# Designing a minibinder against a DUF4280 domain-containing protein

The target is a DUF4280 domain-containing protein from Eubacteriales.

Target sequence: MSERIQVFDGFCLTCTMGSSRSCICVPSSHGVSISGKNQATVMDCKSGTNIPPFGTCRKEDPQKPCSPVILTPWLIDDKNYTINNEPVLFTTSILSCACGGIIRIKGKS

Starting binder: GSEEEDEDDYAFRNFQNIVKQLLILIAAAAGGDEEFFLEFQEKLYKMDDKKDIAEFLEDKVEEYEDEFDEDEKEAVKRIIDLLKRFVEKQ

The two are predicted to dock like this:
Amino acid sequence: MSERIQVFDGFCLTCTMGSSRSCICVPSSHGVSISGKNQATVMDCKSGTNIPPFGTCRKEDPQKPCSPVILTPWLIDDKNYTINNEPVLFTTSILSCACGGIIRIKGKS
Amino acid sequence: GSEEEDEDDYAFRNFQNIVKQLLILIAAAAGGDEEFFLEFQEKLYKMDDKKDIAEFLEDKVEEYEDEFDEDEKEAVKRIIDLLKRFVEKQ
């Protein structure tokens, strides 16, 4: 059970259908940094930019390299904390991949 | 204050996000393609009542229940609970 923590660049991500973990990338600041790293919002949900591949995808037969298909922001976990009018991303948020996986945030790497 | 407008906009985006996430999971479970998504979107567009939308999505989750593994069932259950709470507060 992971603690509910505000997410910043480099936090570990998992996908239920992925063969390996990846790390969230927040390449541009939203105006707030935590421990010298850019703080994430629910809009940091772009495949490739914010969400790297999770190795290979078990949903495919044969398994192929993961290419996350993200069609929504992270599920809003806490609307009391915003930066730049977007909810802050917490480790308890989840994200659905259209290829059939659930993406979760596991904490600092 | 503009915080009142932010809360109304926030609630609307939250409902849309919940619905879209469930649609994504259902479509993936059904082996979904573009035609499948368009059919669901058309049906949901014709539903004016959020309670009817929630019932439709819950019924579809149950229809494809066997396609979800245990980790996916946990996430789907959480999303459905959020959807039902949102509808009951409206």

All structures and binding effects described here are computed predictions, and none is an experimental measurement.

## The contact faces of helices 1 and 4

Problem: What does the replacement Asn14Tyr do in helix 1 of the binder?

Solution: It gives a much better predicted binder. Asn14 only grazes target Ile76, whereas tyrosine lies against target Leu75 and Ile76 and hydrogen-bonds to the Ile76 backbone. Covering this hydrophobic patch probably helps. The variant becomes the parent sequence, which each round starts from and is compared with until a better one takes its place.

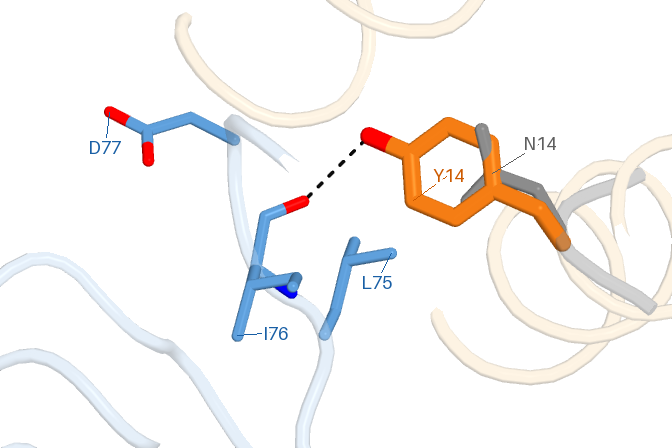
Asn14Tyr, with the old side chain gray, the new one orange, and target Leu75, Ile76 and Asp77 blue. Here and below, any dashes link polar atoms that lie close in one sampled model; the text follows the consensus of the predictions, so the two can differ.

Problem: How do Asp71Tyr and Glu72Pro fare together in binder helix 4?

Solution: They are expected to reduce affinity, so the parent sequence stays. Position 71 loses its backbone hydrogen bond to target Arg104. Glu72 hydrogen-bonds to target Thr16 and rests against both Thr16 and Ile102, while proline hardly reaches them. Either replacement could be responsible.

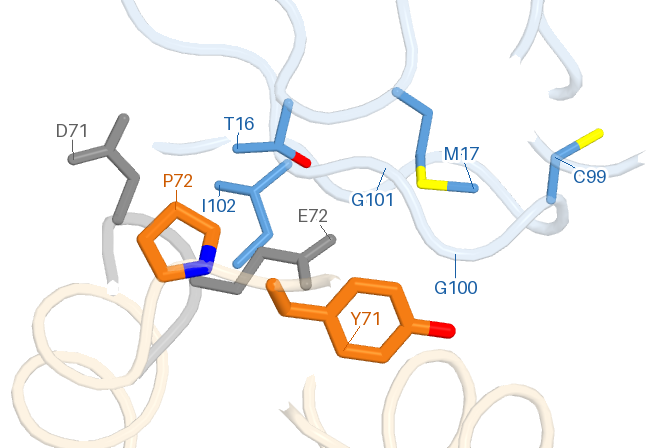
Asp71Tyr and Glu72Pro near target Thr16, Met17 and Ile102.

Problem: What if helix 1 takes two arginines, Lys20Arg and Gln21Arg?

Solution: The result is a much poorer predicted binder and is discarded. In the parent sequence, Lys20 leans on target Thr72, while Gln21 hydrogen-bonds to target Thr72, Ser96 and the Pro73 backbone. The variant cannot be placed reliably, so its contacts are unknown. Arginine may be too long for the site around position 21.

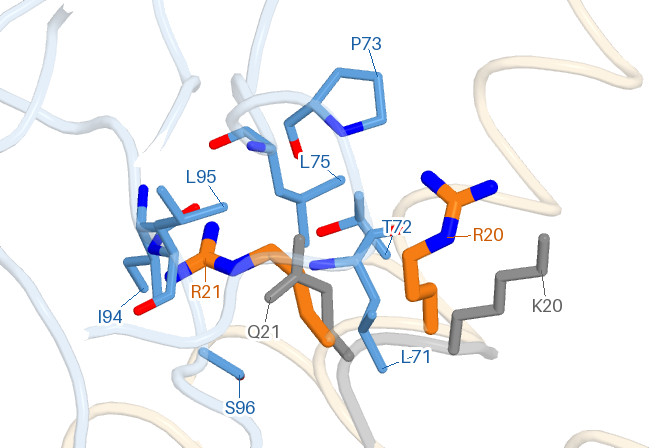
Lys20Arg and Gln21Arg laid onto the parent sequence's pose, beside target Thr72, Pro73 and Ser96.

Problem: Farther along helix 4, what follows from Leu82Asn?

Solution: Predicted affinity falls, and leucine stays. Binder Leu82 contacts target Leu75 and Asp77, but asparagine only brushes Leu75. A small polar amide is probably a worse cover for that hydrophobic side chain.

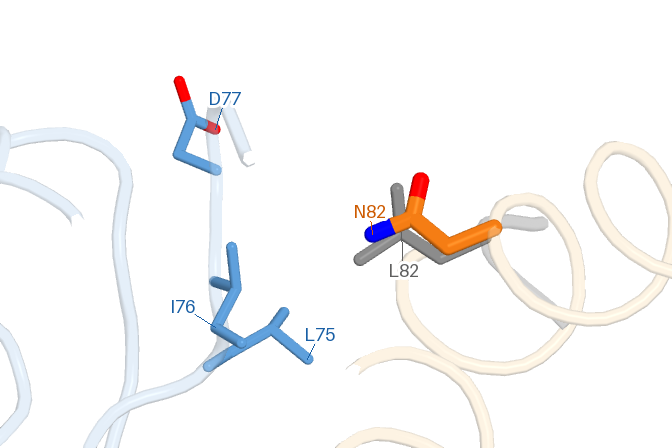
Leu82Asn beside target Leu75, Ile76 and Asp77.

Problem: How does helix 1 respond to Ile18Val with Gln21Tyr?

Solution: The pair is expected to reduce affinity sharply and is dropped. Binder Ile18 and Gln21 both touch target Leu75, and the variant has no trustworthy bound arrangement. Valine could shorten one contact while the bulky tyrosine disrupts the glutamine's hydrogen bonds, but this round cannot separate the two.

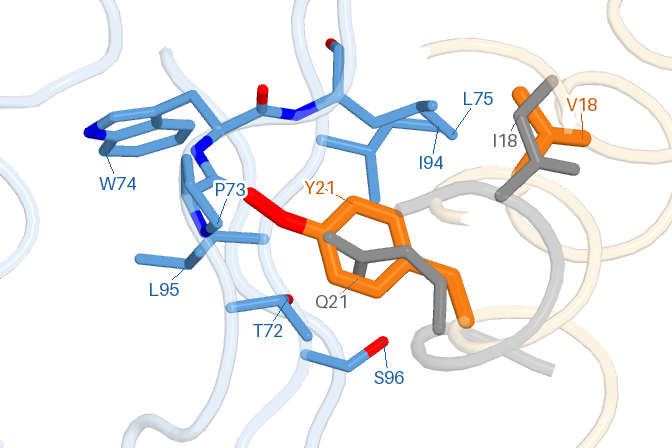
Ile18Val and Gln21Tyr near target Pro73, Leu75 and Ser96.

Problem: What comes of two glutamines in helix 4, Glu72Gln and Ile79Gln?

Solution: Predicted affinity is about the same, and the parent sequence stands. Gln72 keeps the contact with target Ile102 and trades a hydrogen bond to target Thr16 for one to the Gly100 backbone. Gln79 only skims target Leu75 and Ile94, where isoleucine sits snugly. Gains and losses here and elsewhere may cancel.

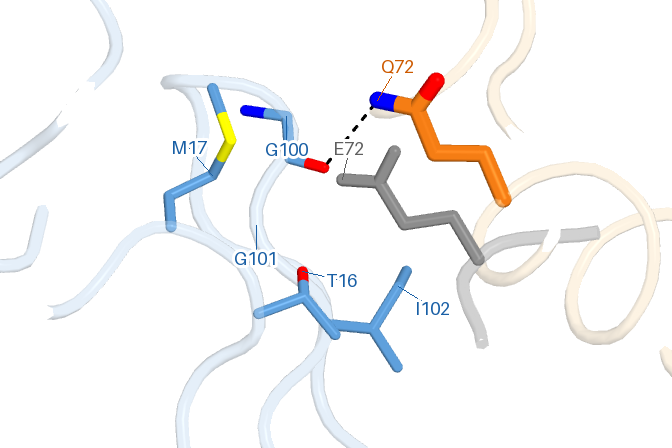
Glu72Gln among target Thr16, Gly100 and Ile102.

Problem: Suppose the binder takes Tyr14Phe and Glu72Tyr. What happens?

Solution: It becomes a poorer predicted binder, so neither is kept. Phe14 still covers target Leu75 and Ile76 but, lacking a hydroxyl, loses the hydrogen bond to the Ile76 backbone. Tyr72 touches target Met17 and Ile102 and gives up the bond to Thr16. Either lost bond might contribute.

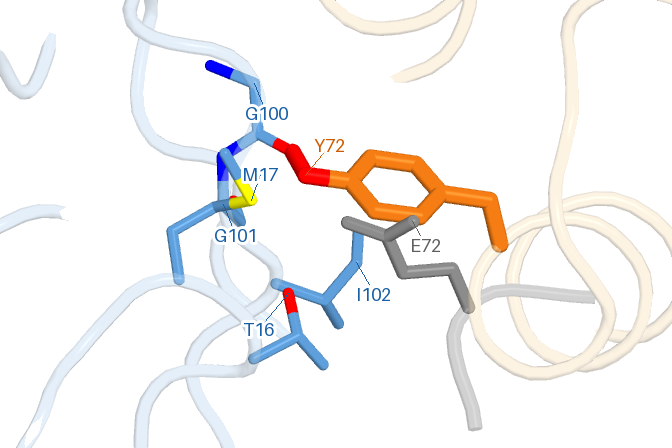
Glu72Tyr near target Thr16, Met17 and Ile102.

## The site between target Pro73 and Ser96, and its flanks

Problem: What is the effect of Tyr14Ile with Gln21His in helix 1?

Solution: They are expected to enhance affinity, and both enter the parent sequence. Ile14 loses tyrosine's hydrogen bond but rests on target Ile76 and Lys79. His21 keeps glutamine's bonds to target Pro73 and Ser96, loses the one to Thr72, and adds a bond to the Leu75 backbone and contact with Leu95. A compact polar ring plausibly suits a site offering both backbone groups and nonpolar surface, although the credit belongs to the pair.

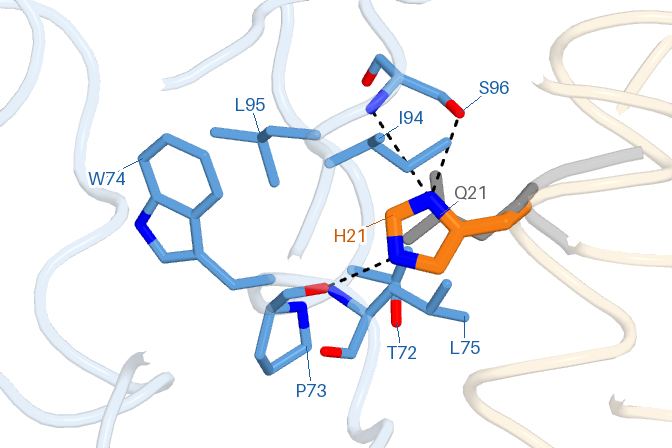
Gln21His among target Pro73, Leu75, Leu95 and Ser96.

Problem: Toward opposite ends of helix 1, how do Tyr10Trp and Ala28Arg fare?

Solution: This is a poorer predicted binder and is set aside. Trp10 keeps target Pro87 and reaches Thr82 and Asn85, but abandons tyrosine's packing and hydrogen bond at target Lys79. Arg28 bonds to the backbone of target Cys97 and Gly101, where alanine makes little contact. New hydrogen bonds do not guarantee a net gain.

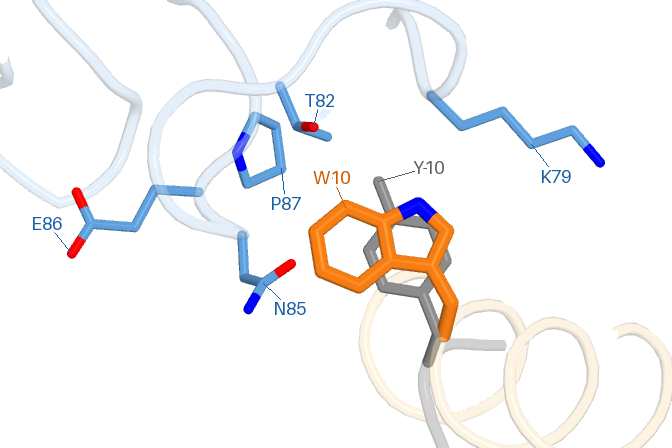
Tyr10Trp near target Lys79, Thr82, Asn85 and Pro87.

Problem: What about His21Tyr with Ile24Val, one helical turn apart?

Solution: A large loss of affinity is predicted, and both are dropped. Binder His21 bonds to both sides of its site, and Ile24 lies on target Leu71, Ser96 and Ala98. No dependable pose emerges for the variant. Both rounds with Tyr21 end this way, which suggests that its ring is too large.

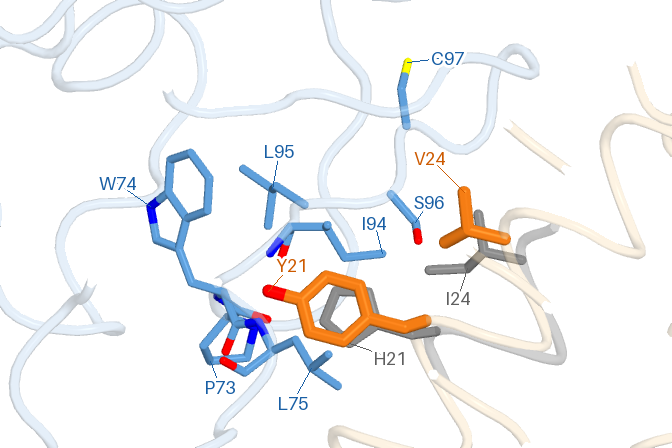
His21Tyr and Ile24Val laid onto the parent sequence's pose, near target Pro73, Leu75 and Ser96.

Problem: In the same helix, what do His21Ile and Ala28His do?

Solution: They make a much poorer predicted binder, and the parent sequence stays. The variant's placement is too uncertain to assign contacts. Binder Ala28 has little contact to lose, while isoleucine cannot supply the side-chain hydrogen bonds of His21. That loss is a likely cause, though crowding by His28 remains possible.

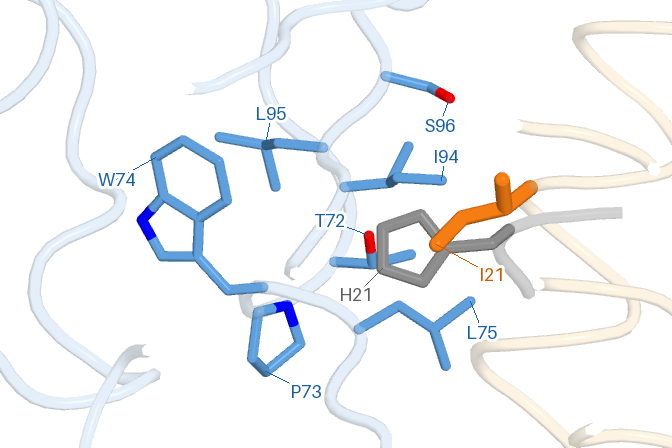
His21Ile beside target Thr72, Leu75 and Ser96.

Problem: What does a charge reversal, Asp71Lys, do in helix 4?

Solution: It is expected to reduce affinity greatly, so aspartate remains. Both side chains touch target Thr16, but the backbone hydrogen bond to target Arg104 disappears, as does the salt bridge from binder Arg13 to target Glu86. Repulsion between the new lysine and the positively charged Arg104 is a reasonable inference.

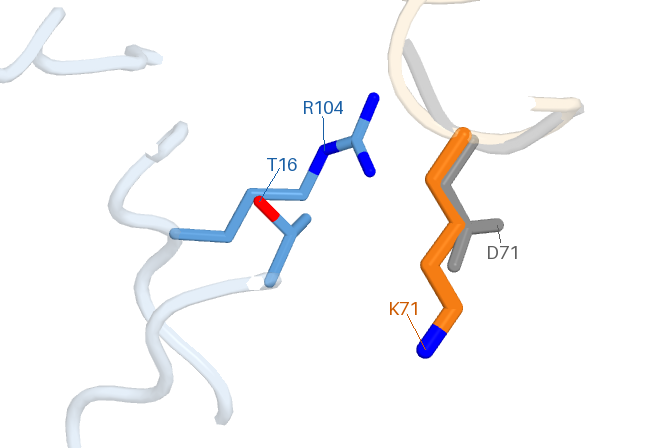
Asp71Lys with target Thr16 and Arg104.

Problem: How does the binder respond to His21Asn with Glu72Gln?

Solution: Expected affinity is essentially unchanged, and the pair is not adopted. Asn21 retains only the bond to the target Pro73 backbone and contact with Leu75. Gln72 exchanges contact with target Ile102 for a bond to the Gly100 backbone. A small polar residue seems tolerable at position 21, unless Gln72 masks a cost.

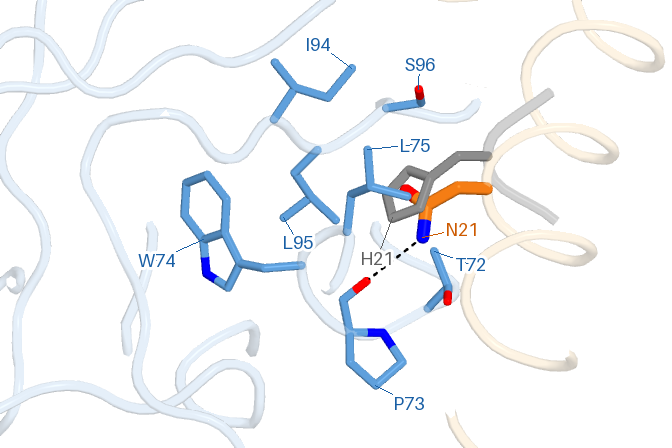
His21Asn near target Pro73, Leu75 and Ser96.

## Around target Ile102 and the Leu71 to Lys79 loop

Problem: What happens when Glu72Gln is paired instead with Leu25Ile in helix 1?

Solution: The combination is a better predicted binder and becomes the parent sequence. Ile25 keeps target Ile102 but leaves Ser96, and Gln72 only brushes target Gly100 and Ile102. These lighter contacts do not explain the gain. A new salt bridge from binder Arg78 to target Asp77 may help, but it also appears in rounds that bring no improvement.

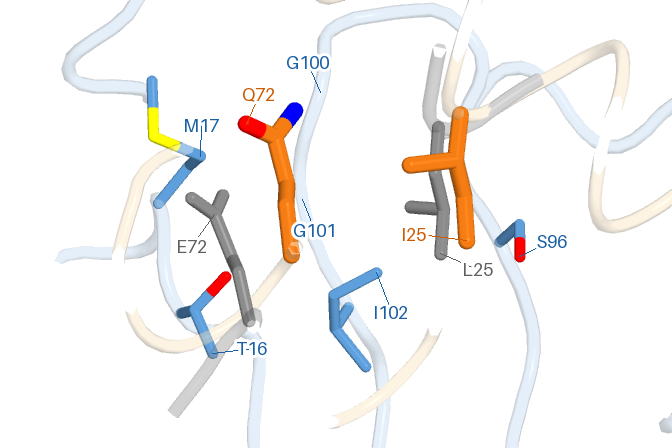
Leu25Ile and Glu72Gln near target Ser96, Gly100 and Ile102.

Problem: What does an aromatic ring do at binder position 25, as Ile25Tyr?

Solution: It leaves predicted affinity about level, so isoleucine stays. Tyrosine keeps target Ile102, adds contact with Ser96 and Gly100, and hydrogen-bonds to Ser96. Meanwhile binder Ala75 loses touch with target Ile102. There appears to be room for a ring, with no net benefit.

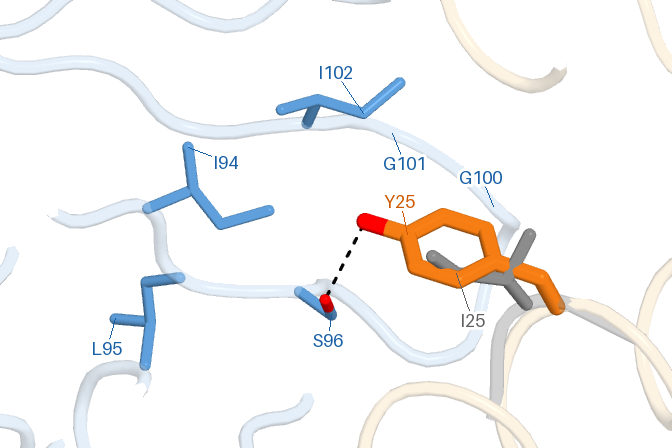
Ile25Tyr beside target Ser96, Gly100 and Ile102.

Problem: What follows from Ile14Tyr together with Glu67Lys in helix 3?

Solution: Affinity is expected to fall, and neither is retained. Tyr14 keeps isoleucine's contacts and regains its bond to the target Ile76 backbone, but binder Tyr10, Arg13 and Asn17 each lose a bond to the target backbone. Tyrosine may now unsettle its neighbours, despite its earlier advantage over asparagine. Position 67 has no stable target contact in either form, though its charge could matter.

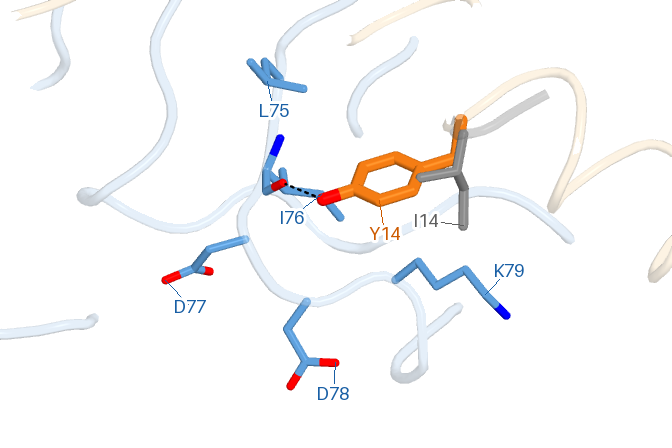
Ile14Tyr near target Leu75, Ile76 and Lys79.

Problem: How do His21Met and Ile24Tyr fare in helix 1?

Solution: They yield a poorer predicted binder and are discarded. Met21 touches target Leu75 and Leu95 but makes none of histidine's hydrogen bonds. Tyr24 keeps target Leu71 and Ser96, adding Ala98 and a bond to the Val69 backbone. Those additions probably fail to offset the missing polar contacts at position 21.

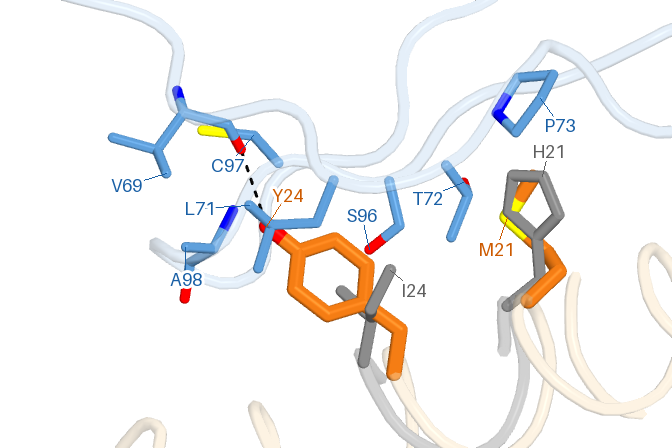
His21Met and Ile24Tyr near target Val69, Leu71, Ser96 and Ala98.

## The edge of the interface along helix 4

Problem: Near the binder's C-terminus, what does Phe86Glu do?

Solution: It makes little predicted difference, and phenylalanine stays. Phe86 has no lasting contact with the target, and glutamate only grazes target Lys79. The opposite charges form no salt bridge, so this position is probably peripheral.

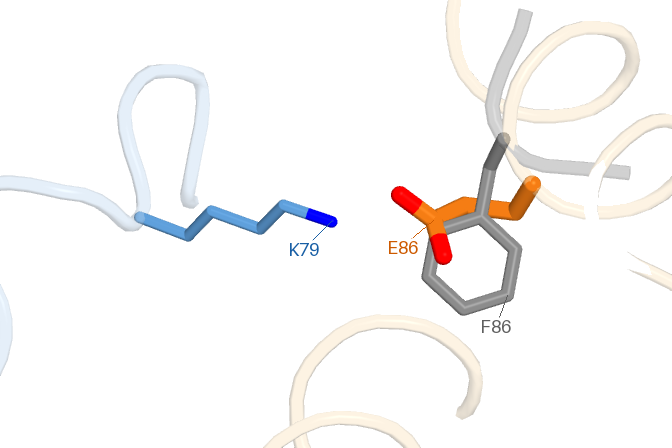
Phe86Glu with target Lys79.

Problem: Earlier in helix 4, what comes of Glu74Ile with Ala75Pro?

Solution: The variant is a comparable predicted binder and is not carried forward. Ile74 forfeits glutamate's salt bridge to target Arg104. Pro75 extends alanine's contact with target Ile102 to Ile94 and Arg104, while binder Tyr10 loses its hold on target Lys79. Added packing may balance the lost polar contacts.

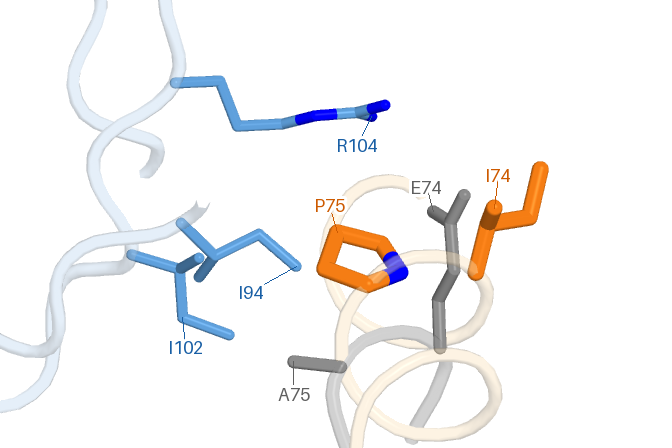
Glu74Ile and Ala75Pro near target Ile94, Ile102 and Arg104.

## The whole interface

The best design carries Asn14Ile, Gln21His, Leu25Ile and Glu72Gln. It is a much better predicted binder than the starting design, and its interface is modelled with confidence.

Final binder: GSEEEDEDDYAFRIFQNIVKHLLIIIAAAAGGDEEFFLEFQEKLYKMDDKKDIAEFLEDKVEEYEDEFDEDQKEAVKRIIDLLKRFVEKQ

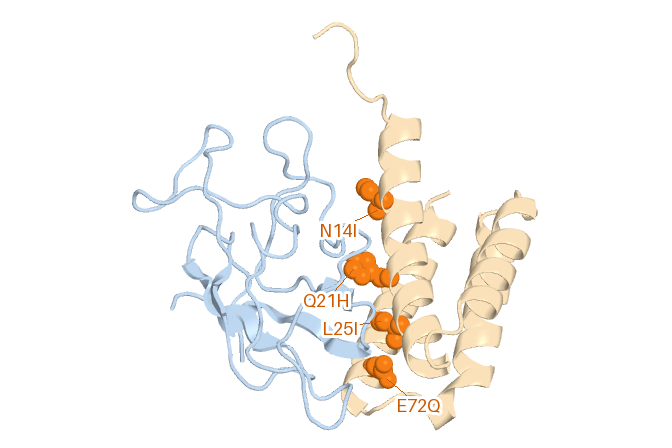
The final complex, with the target pale blue, the binder pale orange, and side chains that differ from the start as orange spheres.

On binder helix 1, the predictions favor a modestly sized polar residue at position 21 that can hydrogen-bond to the target backbone around Pro73. Histidine appears in the best design, while glutamine and asparagine seem workable. Position 14 appears to want hydrophobic bulk against target Ile76, and positions 24 and 25 supply aliphatic contacts with target Leu71 and Ile102. Binder Tyr10 and Asn17 add bonds to the target backbone.

On helix 4, the predictions favor leucine at position 82 against target Leu75, and aspartate at position 71. In the final model, binder Asp71 and Glu74 pair with target Arg104, binder Arg78 with target Asp77, and binder Arg13, on helix 1, with target Glu86.

The clearest things to avoid are lysine at binder position 71 and asparagine at 82 or 14. The predictions also disfavor designs with arginine, tyrosine, isoleucine or methionine at position 21, although each is seen only alongside a second replacement.